The starting design was an 84-residue minibinder against a bacterial repeat domain-containing protein from Actinomycetes.

Target sequence: MIKTGLVPFVAASMLALGFPVAGTAAPGAVAAAPALAAVAVSQGTVVGGTPVTGTVTLTSAAPAGGLAVPLTSDNTMAATVPSSVTVAAGAVSASFPVTTFVVPNPQSALIIGVAGGVTKYAIVTVTTGSQANRGSISLARGGTGGGRVTSQPPGVDCVFTATTTTGACNNVFFPAGTQVRLEARPAPGSSFQGWEFETSCRDAPKVTIAAGVAHICRPGFRQR

Starting binder: MRRLRLVEIEDRDVDVNGNVIAALEAKDEDTGELVYVVVRYPASDPKSILSAAWYVAEDDKMSSGLSDEEREAIKRLIEQARKR

Predicted starting complex, target first:
């Protein structure tokens, strides 16, 4: 009898909690079932409608009878998967279809699997062929203060308060090669400390849009 | 309402649209159950959850639908994760 404890050791593989590796326990104990080691996809980025192959990999061989791995997609408008995939007895992996669809804008789906109490995912980005020449700007909340960020050419117009974010703050698209200038204006009771470092937005307040890139820019508003 | 305490940030990533993806291990403080959540939210507005999938180990079920109660629990979990 296999007992599903509250702590799936997680394989807790890397951690000292539980039994991260199904080791030889006391005599008479049943070894822990395999856990999910990875979810992978054959291509991370495709034009909608392109078939993609997903693969689940277990930490050890599936038991007699095989191991069903529940699957889901968090964005079924972009990609769907079967509700499960079975890893055959003695095997460590199994493949499943990822169906992708035509989308109005580039977007992604998380392909999520669970086994042995461990959750793993892969990202499938679904593009439009004609939209491949665009990049986006998204603002990340930085600091504790508030303010307004706008852009030239127009597109970004985002207001941060202590408790809200409103306006065009996320996923604002521009043609690739566009030089976008961001302008930050602190709210009353805040100061602007400058642009905090982000790998995708190194030259803020100027952003040269790269095709297929999500530029994340972090304005440093500090509450007084 | 579920009271979730963050145990571990299993993974964090960013999608093509500038949304944060977080894989979180949490403990339900009322039941003691482990809950695993994969959540996606905009970097600009972490309280505006775009999608979530969660798995309760003792139930051996994965759910991707969110009730208002589940959304509130996940929002609080995200706040804990952002402090780390």
């Amino acid at each position: 009898m296999i007992k599903t404890g509250l702590v799936p050791f997680v394989a807790a593989s890397m951690l000292a909690l539980g039994f991260p590796v199904a080791g030889t326990a006391a005599p008479g104990a049943v070894a822990a079932a395999p856990a999910l080691a990875a979810v992978a996809v054959s291509q991370g980025t495709v034009v909608g409608g392109t078939p993609v192959t997903g693969t689940v990999t277990l930490t050890s061989a599936a038991p007699a009878g095989g191991l069903a791995v529940p699957l889901t997609s968090d964005n079924t408008m972009a990609a769907t998967v079967p509700s499960s995939v079975t890893v055959a007895a003695g095997a460590v992996s199994a493949s499943f279809p990822v169906t992708t669809f035509v989308v109005p804008n580039p977007q992604s789906a998380l392909i999520i699997g669970v086994a042995g109490g461990v959750t793993k995912y892969a990202i499938v980005t679904v593009t439009t062929g004609s939209q491949a020449n665009r990049g986006s700007i998204s603002l990340a909340r930085g600091g504790t203060g508030g303010g307004r960020v706008t852009s030239q050419p127009p597109g970004v117009d985002c207001v941060f308060t202590a408790t809200t974010t409103t306006g065009a703050c996320n996923n604002v698209f521009f043609p690739a090669g566009t030089q976008v200038r961001l302008e930050a204006r602190p709210a009353p009771g805040s100061s602007f400390q400058g642009w905090e470092f982000e790998t995708s937005c190194r030259d803020a307040p100027k952003v040269t849009i790269a095709a297929g890139v999500a530029h994340i820019c972090r304005p440093g508003f500090r509450q007084r | 309402m579920r009271r979730l305490r963050l145990v571990e940030i299993e993974d964090r990533d960013v999608d093509v649209n500038g949304n944060v993806i977080a894989a979180l291990e949490a403990k339900d403080e009322d039941t003691g159950e482990l809950v695993y959540v994969v959540v996606r939210y905009p970097a600009s507005d972490p309280k505006s959850i775009l999608s979530a999938a969660w798995y309760v180990a003792e139930d051996d079920k994965m759910s991707s639908g969110l009730s208002d109660e589940e959304r509130e629990a996940i929002k609080r979990l995200i706040e804990q994760a952002r402090k780390r």

The binder laid its strands across those of the target. Its Ile21 and Val38 covered a hydrophobic patch formed by target Leu110, Ile112, Tyr121 and Ile123, while its Arg40 made a salt bridge with target Asp74. Binder loops carrying Asn17, Ala43 and Ser44 added hydrogen bonds. All structures and outcomes here were computed predictions, not measurements.

## Variant 1

N17D+Y36L+R40E was expected to reduce affinity greatly. No reliable pose emerged. Glutamate in place of binder Arg40 probably turned attraction to target Asp74 into repulsion, and binder Asp17 lacked the amide needed to donate a hydrogen bond to the backbone of target Pro106.

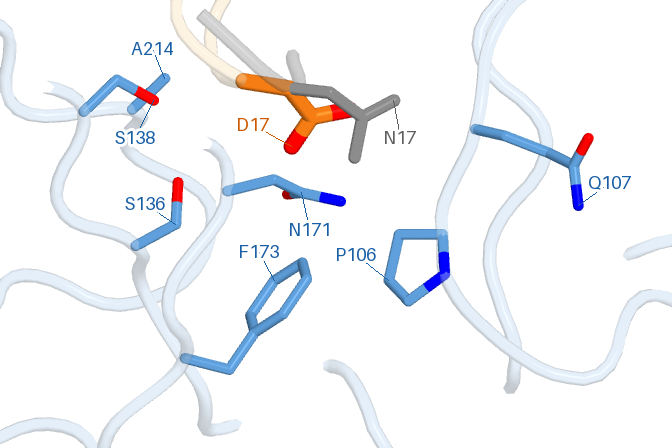
N17D laid onto the earlier pose near target Pro106, Ser138 and Asn171, with the old side chain gray, the new orange and target residues blue. Dashes in these pictures mark polar contacts in a single prediction; a bond that most other predictions lack is treated as absent in the text.

## Variant 2

With R40M+S44A, the modelled interface deteriorated sharply, leaving the binder's placement uncertain. Binder Ser44 had hydrogen-bonded to target Leu139 and Thr165 through its backbone, which alanine retains. Losing the salt bridge to target Asp74 therefore seemed the likelier cause.

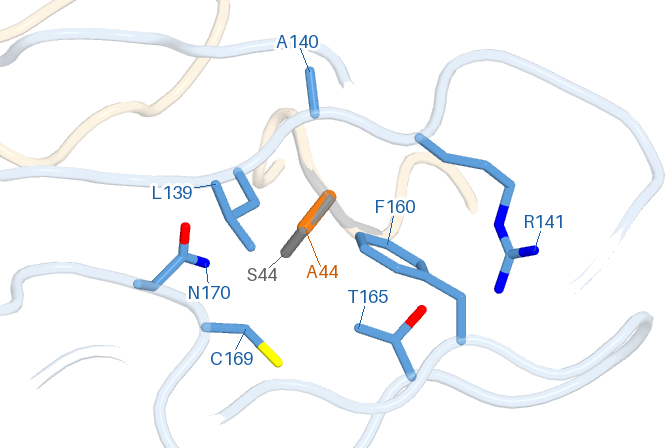
S44A beside target Leu139, Phe160, Thr165 and Cys169.

## Variant 3

V38E+Y55W+E58A was expected to reduce affinity severely and yielded no dependable pose. Binder Val38 had rested against target Ile112 and Tyr121, where burying a carboxylate would probably be costly. Bulky tryptophan near target Val114 may also have interfered.

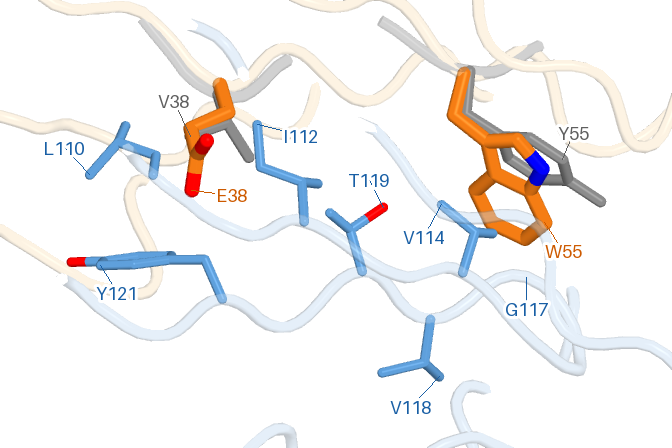
V38E+Y55W laid onto the earlier pose near target Ile112, Val114 and Tyr121.

## Variant 4

E33L+Y36A+A53E left the modelled interface about as good as before, and the starting design remained the running best. Binder position 36 lost its packing against target Gly117, while binder Glu53 reached target Thr72 and Ile112. Loss and gain may have cancelled.

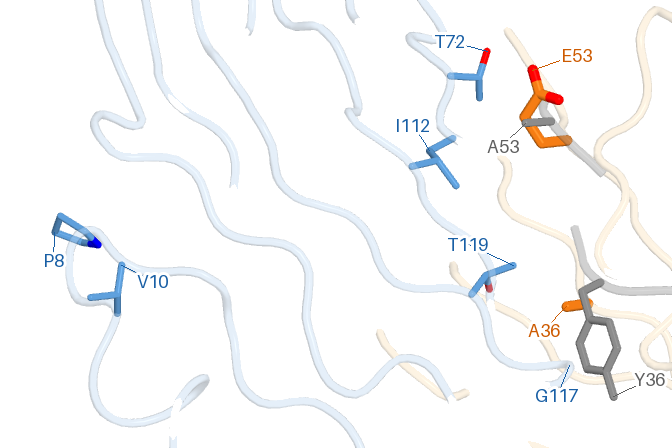
Y36A+A53E near target Thr72, Ile112, Gly117 and Thr119.

## Variant 5

The modelled interface deteriorated greatly with V16I+A43L+Y55H. Binder Ile16 gained a backbone hydrogen bond to target Ser136, and binder Leu43 reached target Ile216. However, binder His55 lost tyrosine's contacts with target Val114 and Gly117, suggesting that the smaller, more polar ring suited this surface poorly.

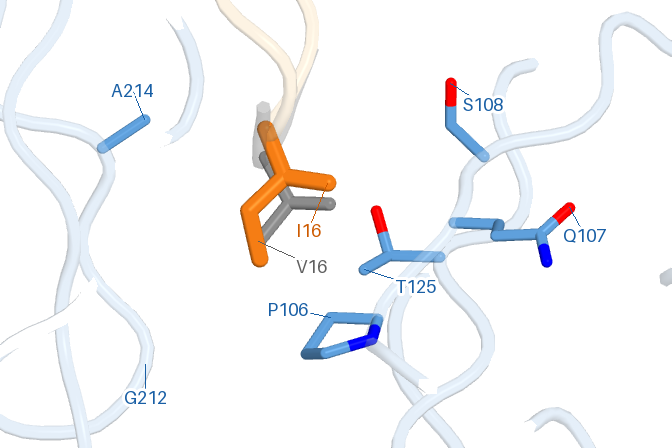
V16I near target Pro106, Gln107 and Thr125.

## Variant 6

V16I+N17L+I21V was expected to reduce affinity. Binder Val21 kept the same partners as isoleucine. Binder Leu17 packed against the target but lacked asparagine's hydrogen bonds to target Pro106, Ser138, Asn170 and Asn171. Hydrophobic contact apparently could not replace that polar network.

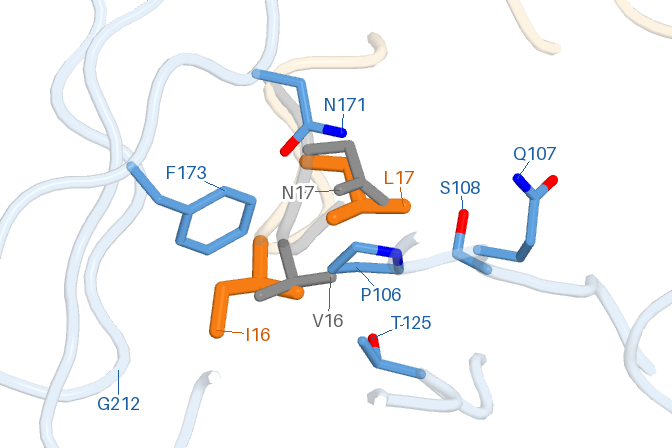
N17L+V16I near target Pro106, Thr125, Asn171 and Phe173.

## Variant 7

With Y36H+M62F, the modelled interface improved, giving a new running best. Binder Phe62 kept methionine's contacts with target Pro70, Thr72 and Val114 and added Leu71, Ile112 and Gly113, plausibly because a broad, rigid ring covers neighbouring strands well. Binder His36 hydrogen-bonded to target Thr119 and the Gly117 backbone. Either substitution could have supplied the gain.

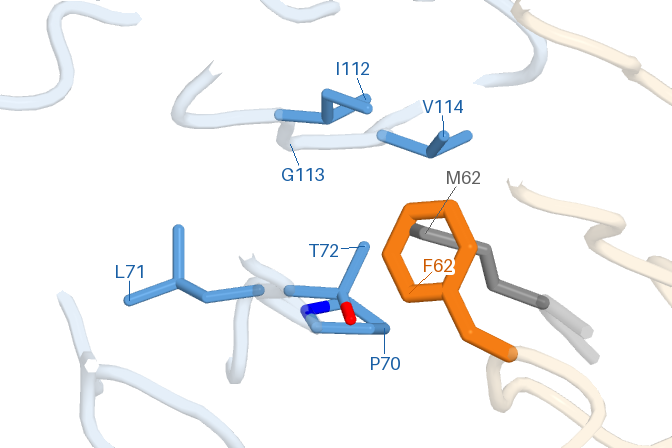
M62F beside target Pro70, Thr72, Ile112 and Val114.

## Variant 8

V20K+A23N+V35M was expected to reduce affinity. Binder Asn23 only grazed target Tyr121, against which alanine had packed, and the other substituted residues made no lasting contact. The binder shifted, its Asp13 replacing its Asp11 on Tyr121, but the contacts singled out no cause.

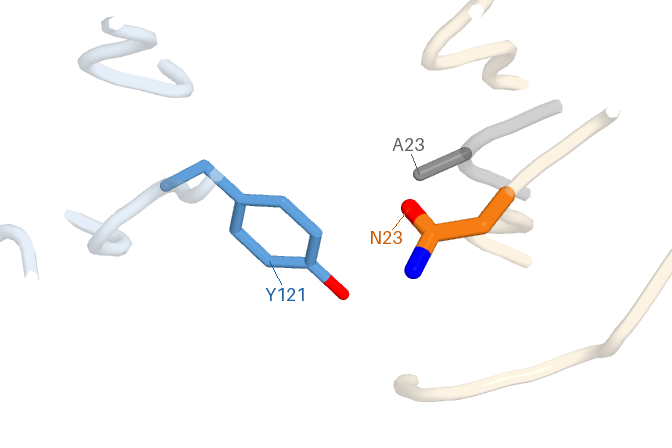
A23N beside target Tyr121.

## Variant 9

D11A+V16I+A23N was expected to enhance affinity and became the running best. Binder Ala11 still packed against target Tyr121, while binder Asp13 took over the hydrogen bond. Binder Ile16 extended beyond target Thr125 to Pro106, Gln107 and Gly212, and its backbone bonded to target Ser136. Binder Asn23 now hydrogen-bonded to the backbone of target Thr119. Both V16I and A23N had appeared in poorer variants, so the accompanying substitutions evidently mattered.

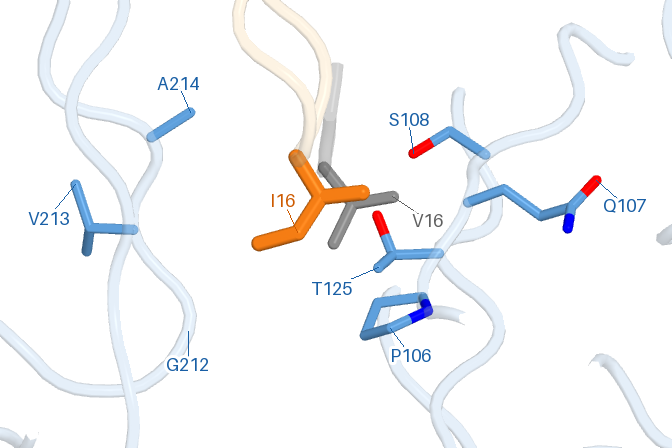
V16I near target Pro106, Gln107, Thr125 and Gly212, with the old binder laid onto the new pose.

## Variant 10

After A11S+V38Q+A53L, the modelled interface deteriorated severely, with no trustworthy pose. Glutamine at binder position 38 would bring a polar group against target Ile112 and Tyr121. Together with variant 3, this suggested that even uncharged polarity was unwelcome there, although neither variant isolated the position.

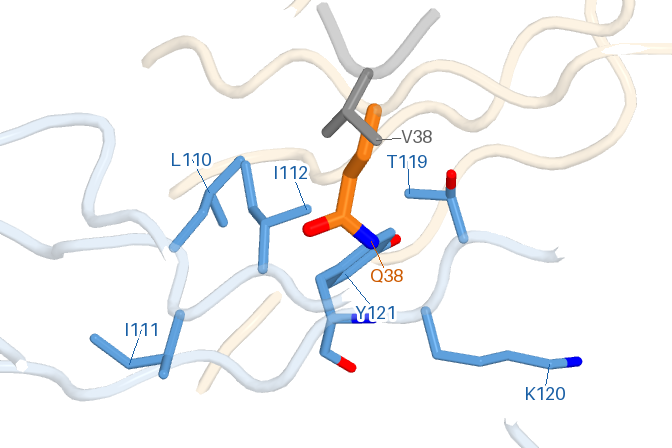
V38Q laid onto the earlier pose near target Leu110, Ile112 and Tyr121.

## Variant 11

D13V+Y55M was expected to reduce affinity greatly. Binder Val13 could not hydrogen-bond to target Tyr121 and only brushed it and Ile123. Binder Met55 lost tyrosine's packing against target Pro70 and Val114, and the pose moved. Either loss could have been responsible.

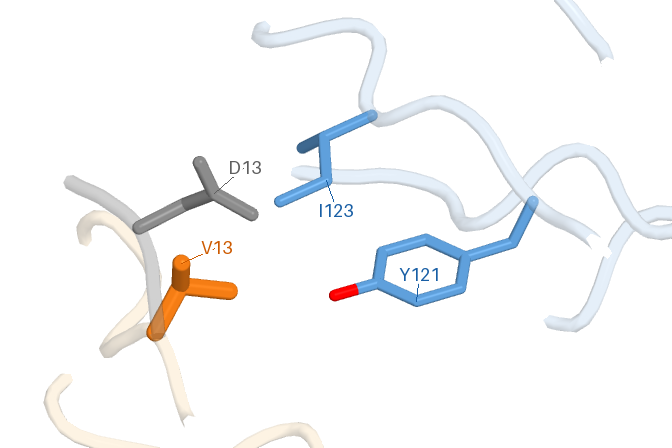
D13V beside target Tyr121 and Ile123.

## Variant 12

The modelled interface improved with E25L+A53V+S67T, and these substitutions were carried forward. Binder Val53 packed against target Ile112, which alanine had scarcely reached, plausibly extending the hydrophobic contact. Binder Leu25 and Thr67 made no persistent target contact, though indirect contributions remained possible.

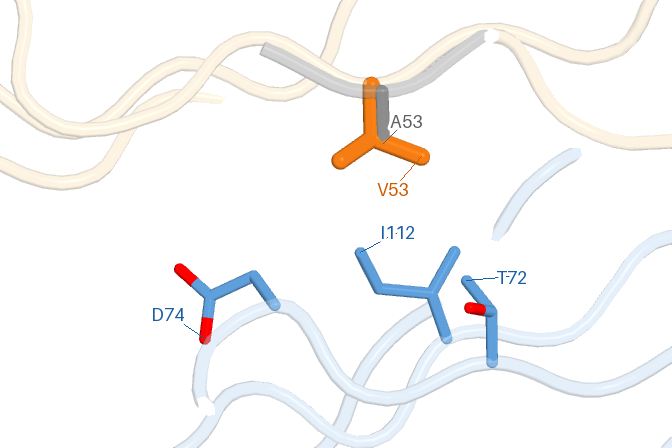
A53V near target Thr72, Asp74 and Ile112.

## Variant 13

V38E+A57I+F62L was expected to reduce affinity sharply, and the binder could not be placed reliably. Binder Glu38 again would have faced target Ile112 and Tyr121 with a charge. Removing the binder's Phe62 ring may have compounded the damage.

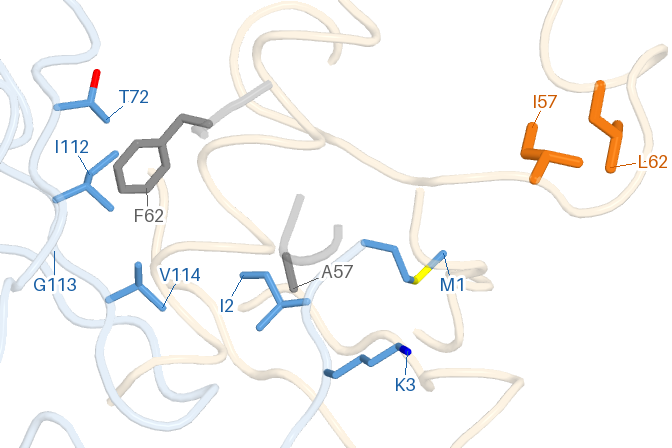
F62L+A57I laid onto the earlier pose, with target Thr72, Ile112 and Val114.

## Variant 14

With N23Q+D28F+F62H, the modelled interface deteriorated greatly. In a shifted pose, binder His62 touched target Asp74 instead of Pro70, Leu71, Thr72 and Val114, perhaps being too polar for that patch. Binder Gln23, one methylene longer than asparagine, lost the hydrogen bond to the backbone of target Thr119.

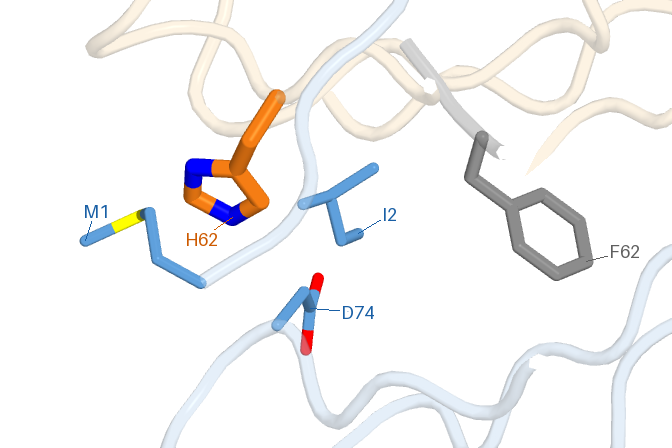
F62H near target Met1, Ile2 and Asp74, with the old binder laid onto the new pose.

## Variant 15

D28E+H36F+F62H was expected to reduce affinity. Binder Phe36 preserved histidine's packing against target Val118 and Thr119, and binder Glu28 stayed out of the interface. Binder His62 held no stable contact, again pointing to the loss of phenylalanine as the likely cause.

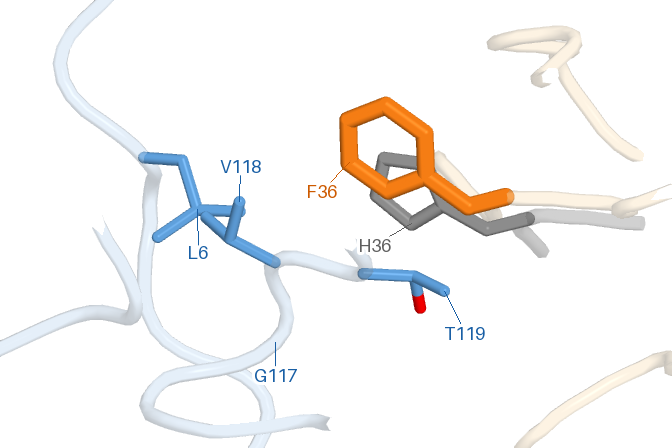
H36F beside target Gly117, Val118 and Thr119.

## Variant 16

The modelled interface deteriorated sharply with D13P+E33K. Binder Pro13 still touched target Tyr121 but lost aspartate's hydrogen bond to it and contact with target Ile123. Lacking a backbone NH, proline may also have distorted the strand, since binder Ala11 and Ile16 lost contacts too. Binder Lys33 did not engage the target.

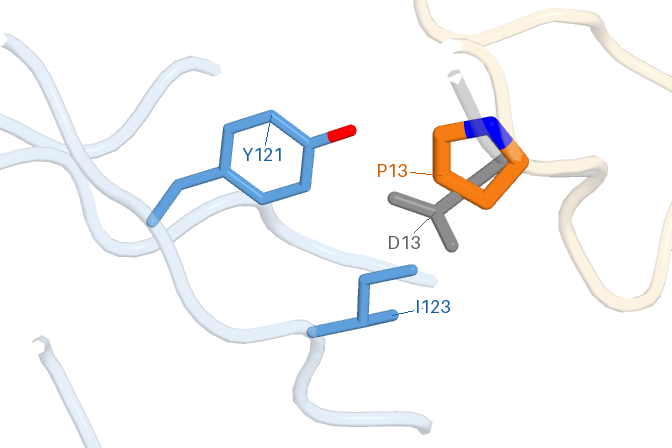
D13P beside target Tyr121 and Ile123, with the old binder laid onto the new pose.

## What the predictions favored

The overall best was variant 12, which carried D11A+V16I+A23N+E25L+Y36H+A53V+M62F+S67T. Its interface was modelled with confidence and had improved greatly over the start.

Final binder: MRRLRLVEIEARDVDINGNVIANLLAKDEDTGELVHVVVRYPASDPKSILSAVWYVAEDDKFSSGLTDEEREAIKRLIEQARKR

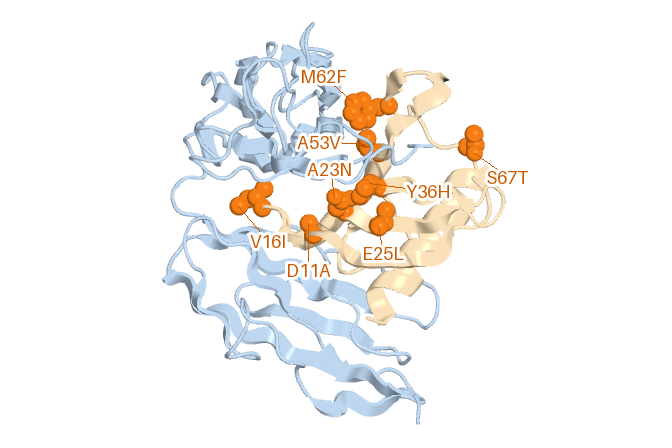
The final complex, with the target pale blue, the binder pale orange and side chains that differ from the start as orange spheres.

Because substitutions always came in groups, preferences at single positions remained inferences. The predictions favored a hydrophobic centre, with binder Ile21, Val38 and Val53 covering the patch around target Ile112 and Tyr121. Beside it, they favored the binder's aromatic Tyr55 and Phe62 over target Pro70 and Val114. Binder position 36 appeared more tolerant.

Around that centre, the predictions favored matched polar partners: binder Arg40 for target Asp74, binder Asp13 for target Tyr121, binder Asn17 for target Pro106 and Asn171, and binder Asn23 for the backbone of target Thr119. In the binder, they argued against polar side chains at 38, loss of the positive charge at 40, nonpolar replacements at 13 or 17, and smaller substitutes for the rings at 55 and 62.